Engineer: How does a binder grip a surface crowded with carboxylates and small polar side chains, with little hydrophobic area to bury? That is the problem at this site on a virion structural protein from Paracoccaceae.

The target is: MAIKKSTYTGGNGRSQLPSPYVANVATEVLITHNFREAIATTDILELAYLPAYCRILDATIVAVGTGDADVDVGFMTGEVGSPDADRTSGDEIFDGVTPTTETSAPLIDLAGLASSEIPRSIGVVFTEAVSANPANRLVLRLRYATGS

The starting nanobody is: QVQLQESGGGLVQAGGSLTLSCAVSGLTLPLNAAGWFRQAPGKEREFVAAIKWEKGTRYYTDSVKGRFTISRDNAKNTVFLQMNSLKPEDTAVYYCAADTNKYHGNYGYEKVYDYWGQGTQVTVSS

A model of the two together, with the target as the first chain:
Amino acid sequence: MAIKKSTYTGGNGRSQLPSPYVANVATEVLITHNFREAIATTDILELAYLPAYCRILDATIVAVGTGDADVDVGFMTGEVGSPDADRTSGDEIFDGVTPTTETSAPLIDLAGLASSEIPRSIGVVFTEAVSANPANRLVLRLRYATGS
Amino acid sequence: QVQLQESGGGLVQAGGSLTLSCAVSGLTLPLNAAGWFRQAPGKEREFVAAIKWEKGTRYYTDSVKGRFTISRDNAKNTVFLQMNSLKPEDTAVYYCAADTNKYHGNYGYEKVYDYWGQGTQVTVSS
């Protein structure tokens, strides 16, 4: 198992998700990951760090070049950025969805998610391996806010 | 106490088929996922296939994609692995694994599984 990094989690800190300035004001970002390296079914893509005290209001995913793979998207255990091999990734946001068609997370699932007092990593797991090809990519559009 | 019992292993010629099954008993919580791993002599145990119990989402390692099919019987808490077009490289002890935690994901990772069977030998002759 390897934890693969995105621009938001593997760089020198230049690309981080902004914290909302006031409670209940939505912030929206596009998070893009290019598949410069292969991702095995056993790997986690640590895609982004959701800031502390934030709730996800909307999430939309699309990918190119992922073949027959479906995706799970959720919160990772452990400290954001940690290389700890015991970290896992959940499916609270997307549970086994086909990303080659642009797909939004169901509102009923998002409404059940709590905020956290600490930042949390958003992790992606694939149902089949994804080959390395830097022209292929995954995009997550995320809308989040503090408060509530 | 939770127990997993694999069956269906054996000796088969290359190109042949086998069906493995794994009955899960003693559960106090519903299954969330089940999977198959395998270990060839002198190698680390590797992921083969997994299935989420409620939605039926299926996970496969590349080397078995298109040849193996994982399935389950919800009423019997039983998971199956249909293995077709078997190759000598598929020779291994096959282990069943089960997870009862609602919020686990990455089912290709063996540490997300709470319970393990004792294994069944599959031998594919050339």

Analyst: Every structure and binding outcome here is computed, not measured. Numbering runs sequentially along each chain, without an antibody scheme. Edits are always to the binder, and each design is built on and compared with the best so far, the reference.

Engineer: Take H104→Y + N106→F, in CDR3. H104 grazes target S89, G90 and D91. N106 rests against target I44, T88 and V125 and hydrogen-bonds to the S89 backbone. Does the pair reduce binding?

Analyst: Yes, predicted binding falls sharply, and no reliable pose emerges. A ring may be too bulky at 106, though the two edits' effects cannot be separated.

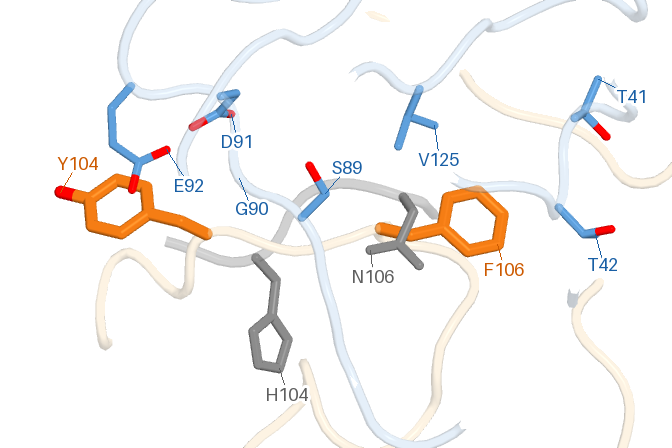
H104→Y + N106→F is shown near target S89, G90, D91 and V125, with old side chains gray, new ones orange and target residues blue. The close-ups each come from a single predicted structure, whose polar contacts are dashed; the text counts only contacts that most of the models share.

Engineer: How does N106→D alone fare, changing that same amide beside target I44, T88, S89 and V125?

Analyst: Far worse in the prediction, with no dependable placement. Aspartate is about asparagine's size, so the likely trouble is a partly buried negative charge on an acidic target.

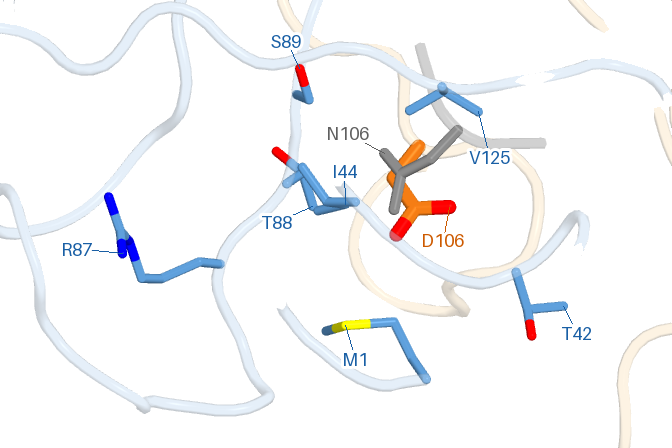
N106→D is shown with target I44, T88, S89 and V125.

Engineer: N101→E changes a CDR3 residue with no lasting target contact. Would one anticipate weaker binding?

Analyst: No, better binding is expected, and this design becomes the reference. E101 has no lasting contact either, although binder Y59 now leans on target D72. The contacts do not clearly explain the gain.

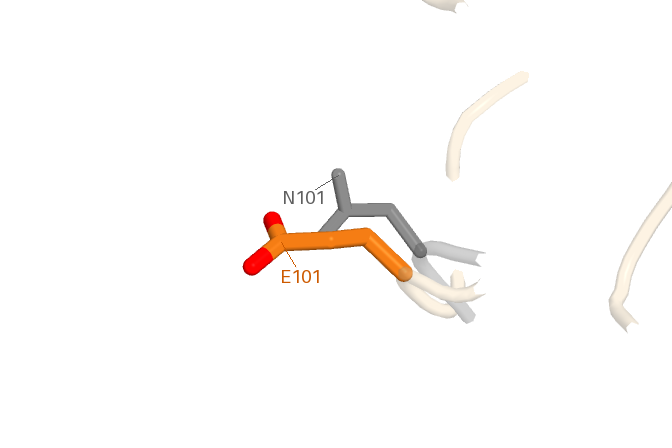
N101→E is shown with no target residue near enough to draw.

Engineer: In CDR2, R58 only brushes target T127. Would swapping the reference for the R58→N design improve binding?

Analyst: No, it is a large predicted setback. N58 still brushes T127, but binder Y59 and Y60 lose their contacts with target T41, and binder Y103 leaves target E92. Arginine may support the interface indirectly.

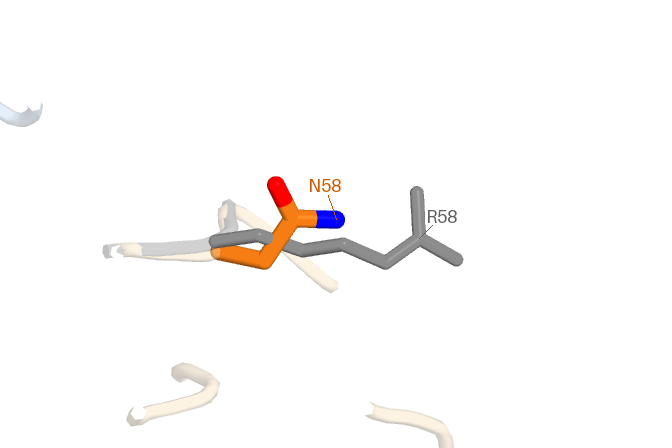
R58→N is shown without any target residue in drawing range.

Engineer: G108 in CDR3 lightly touches target T42. Is G108→T an improvement?

Analyst: No, it is modelled as on par, so the reference stays. T108 settles against target T41 and T42, but backbone hydrogen bonds vanish between binder Y60 and target T127, and between binder G105 and target S89. Gains and losses plausibly cancel.

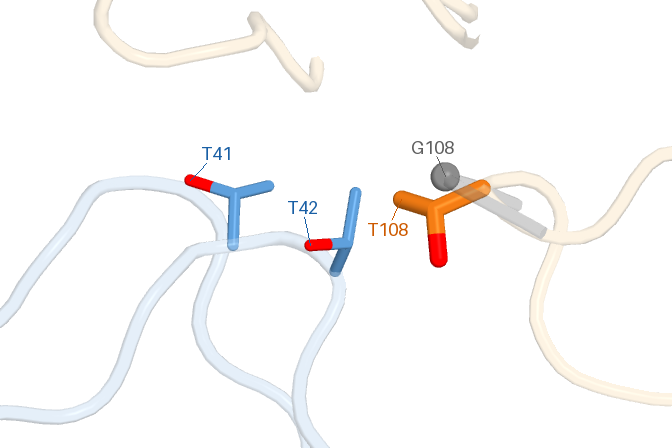
G108→T is shown beside target T41 and T42.

Engineer: Y59 in CDR2 lies against target T41, D72 and T127 and hydrogen-bonds to D72. Is the effect of Y59→R on affinity positive, negative or null?

Analyst: Strongly negative, as computed, with no trustworthy pose. Arginine might seem suited to an aspartate, but it probably cannot reproduce the fit of a flat ring with a precisely placed hydroxyl.

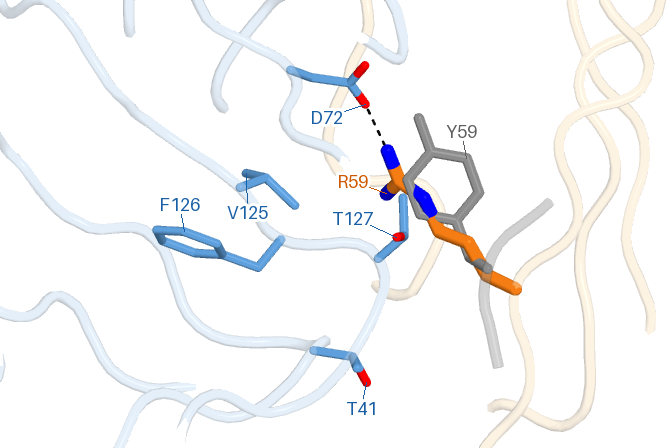
Y59→R is shown with target T41, D72 and T127.

Engineer: T57 in CDR2 skims target D95, G96 and T127. Does T57→Q reduce binding?

Analyst: Yes, predicted binding drops greatly. Q57 hydrogen-bonds to target D70 and presses against it, G96 and T127. However, binder Y59 stops packing against target D72, and binder Y60 loses its backbone bond to target T127. The longer side chain may displace more valuable contacts.

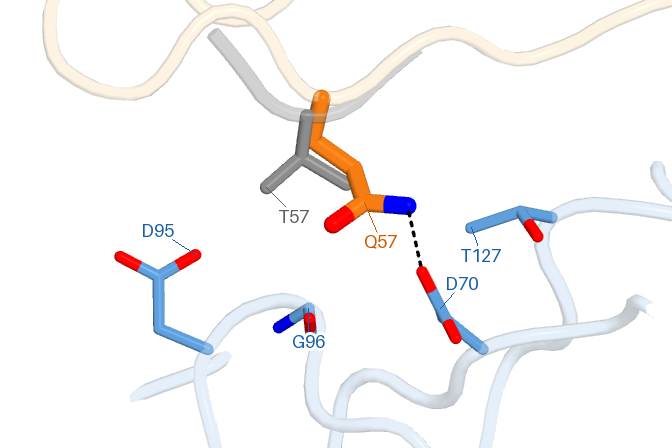
T57→Q is shown with target D70, D95, G96 and T127.

Engineer: How does the shorter amide fare, with T57→N replacing that same light contact?

Analyst: Also far worse in the model. N57 meets target G96 and bonds to its backbone, and binder K111 gains packing against target D86, but binder Y59 leaves target T41. Again, added contact seems to come at Y59's expense.

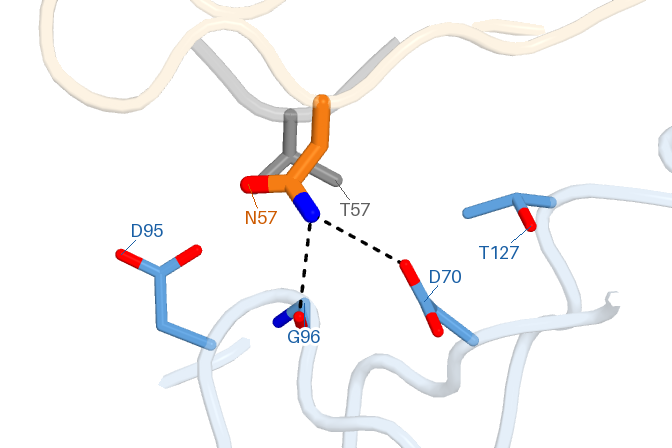
T57→N is shown among target D70, D95, G96 and T127.

Engineer: N106→Q lengthens the residue that nestles against target I44, T88 and V125 and bonds to the S89 backbone. Would one anticipate weaker binding?

Analyst: Yes, much weaker binding is expected. Q106 still meets target I44 and V125 and bonds to the T42 and S89 backbones. It loses T88 and the backbone-to-backbone pairing with S89, while binder Y59 loses its packing against target D72. The extra methylene may push the loop out of register.

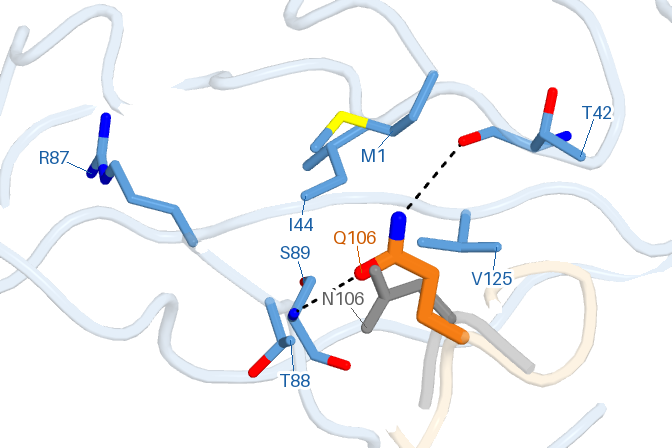
N106→Q is shown with target T42, I44, S89 and V125.

Engineer: E101→N + Y103→E reverts a position without steady contact and replaces the CDR3 ring resting on target E92. Would swapping to this design help?

Analyst: No, the predicted change is lateral, and the reference stands. Neither new residue holds a target contact. Binder Y59 loses packing against target D72, and binder G105 its bond to target S89. The ring appears dispensable in this combination, though one edit could mask the other.

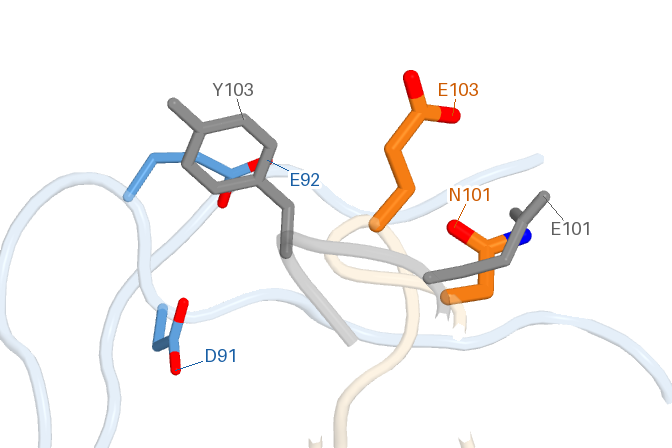
E101→N + Y103→E is shown with target D91 and E92.

Engineer: G105 in CDR3 pairs backbone to backbone with target S89. Is G105→D an improvement?

Analyst: No, it is a large computed step backward, with no convincing pose. Aspartate probably crowds a close backbone approach and brings negative charge near target D91.

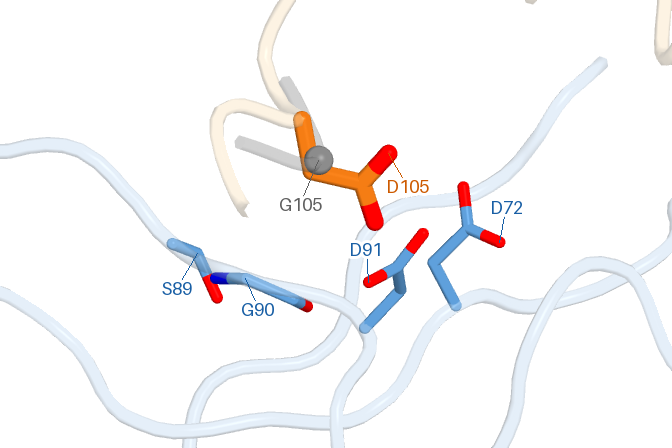
G105→D is shown near target D72, S89, G90 and D91.

Engineer: K52 in CDR2 forms salt bridges with target D72, D91 and D95, while binder R58 grazes target T127. Is the effect of K52→R + R58→K positive, negative or null?

Analyst: Negative for predicted affinity. R52 keeps the bridges to D91 and D95 but loses D72 and the packing against D95; K58 still grazes T127. Lysine's compact charged tip may fit this cluster better, though the edit at 58 could contribute.

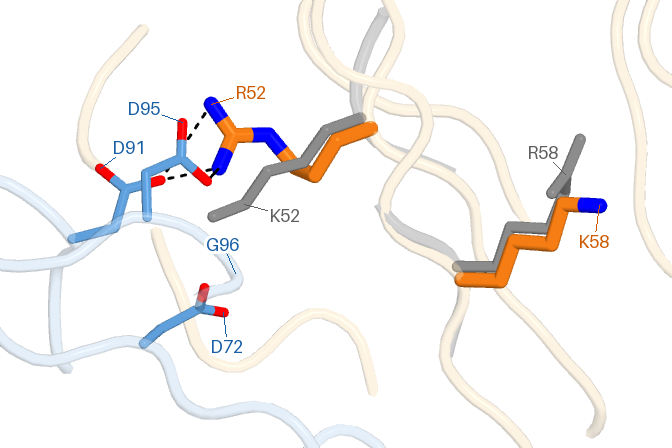
K52→R + R58→K is shown with target D72, D91, D95 and G96.

Engineer: T57→P replaces the threonine skimming target D95, G96 and T127. Does it reduce binding?

Analyst: Yes, by a wide predicted margin. P57 sits against target G96, while binder Y59 loses packing against target T41 and D72. Proline may distort the backbone; like both amides here, it disturbs Y59.

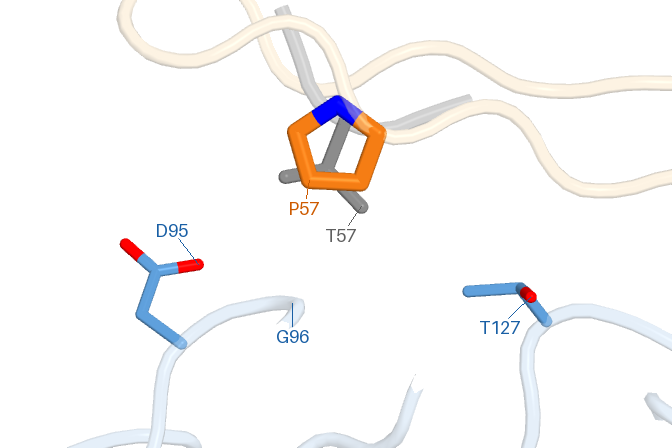
T57→P is shown beside target D95, G96 and T127.

Engineer: Consider H104→R + Y109→N, in CDR3. H104 brushes target S89, G90 and D91. Y109 lies against target M1, D86 and T88, hydrogen-bonding to D86 and the A85 backbone. How does this design fare?

Analyst: It is predicted to fare better and becomes the reference. R104 only grazes target S89 and G90, and N109 only skims target M1 and A85 through T88. Binder N106 also loses its side-chain bond to target S89. Added positive charge may suit the acidic surface, but the contacts do not explain the gain, and neither edit can take sole credit.

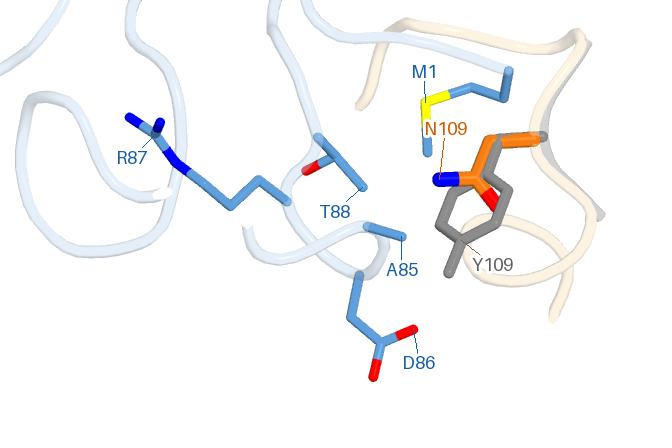
Y109→N is shown with target M1, A85, D86, R87 and T88.

Engineer: N106 now rests against target I44 and V125, its backbone paired with S89. Would one anticipate weaker binding from N106→Y?

Analyst: Yes, far weaker binding is expected, and no reliable pose appears. As with phenylalanine and glutamine, the space probably cannot take a larger side chain.

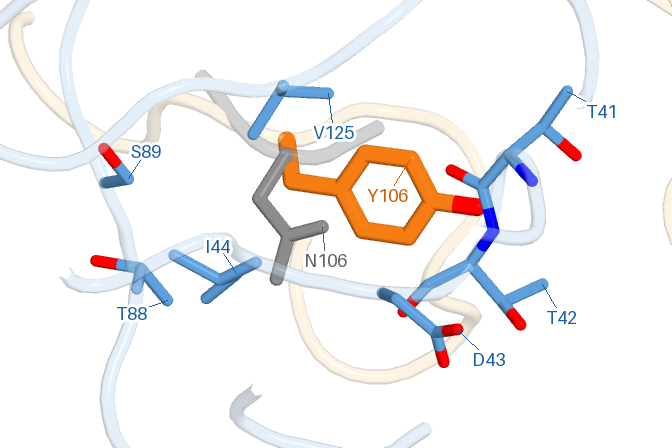
N106→Y is shown among target T42, I44, S89 and V125.

Engineer: K52→Y + R104→H replaces the lysine bridging target D72, D91 and D95 and the arginine grazing target S89 and G90. Would that swap improve on the reference?

Analyst: No, it is a severe predicted setback, without a credible pose. Removing the acidic cluster's counter-charge is a likely cause, although the reversion at 104 may also cost something.

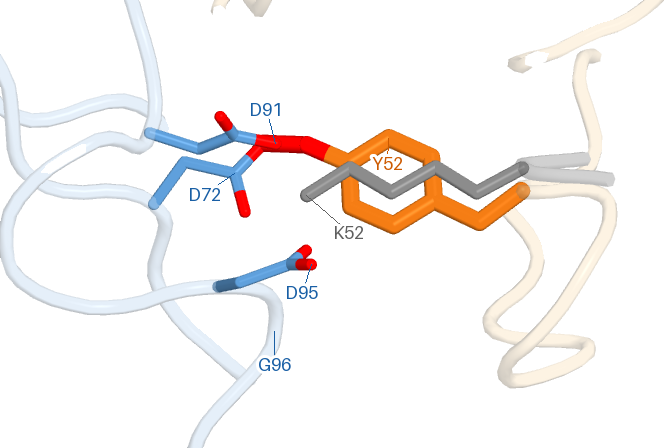
K52→Y is shown with target D72, D91, D95 and G96.

Engineer: Which design is best overall?

Analyst: The one carrying N101→E + H104→R + Y109→N. It is predicted to bind far better than the start, with a confidently modelled interface.

Its sequence is: QVQLQESGGGLVQAGGSLTLSCAVSGLTLPLNAAGWFRQAPGKEREFVAAIKWEKGTRYYTDSVKGRFTISRDNAKNTVFLQMNSLKPEDTAVYYCAADTEKYRGNYGNEKVYDYWGQGTQVTVSS

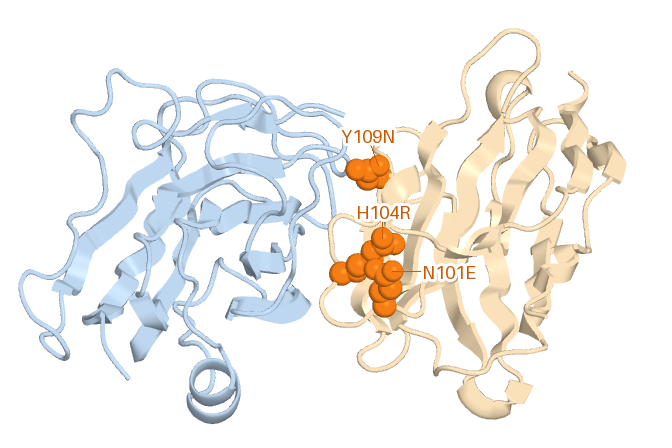
The whole final complex is shown with the target pale blue, the binder pale orange and side chains that differ from the start as orange spheres.

Engineer: What does this target want from a binder?

Analyst: The predictions favor lysine at binder 52 for target D72, D91 and D95, and tyrosine at 59 against target T41, D72 and T127. In CDR3 they favor glycine at 105 and a compact, neutral asparagine at 106, both pairing with the target S89 backbone. Untested but present in the modelled interface are binder F47 and Y60 at target T41, and salt bridges from binder K65 and K111 to target E128 and D86, respectively.

They also favor keeping binder T57 and R58, despite their faint contacts. The predicted gains come from glutamate at 101 and from arginine at 104 together with asparagine at 109, none of which grips the target firmly. The predictions argue against bulk at 106, acids at 105 or 106, and new contacts at 57 that unseat binder Y59.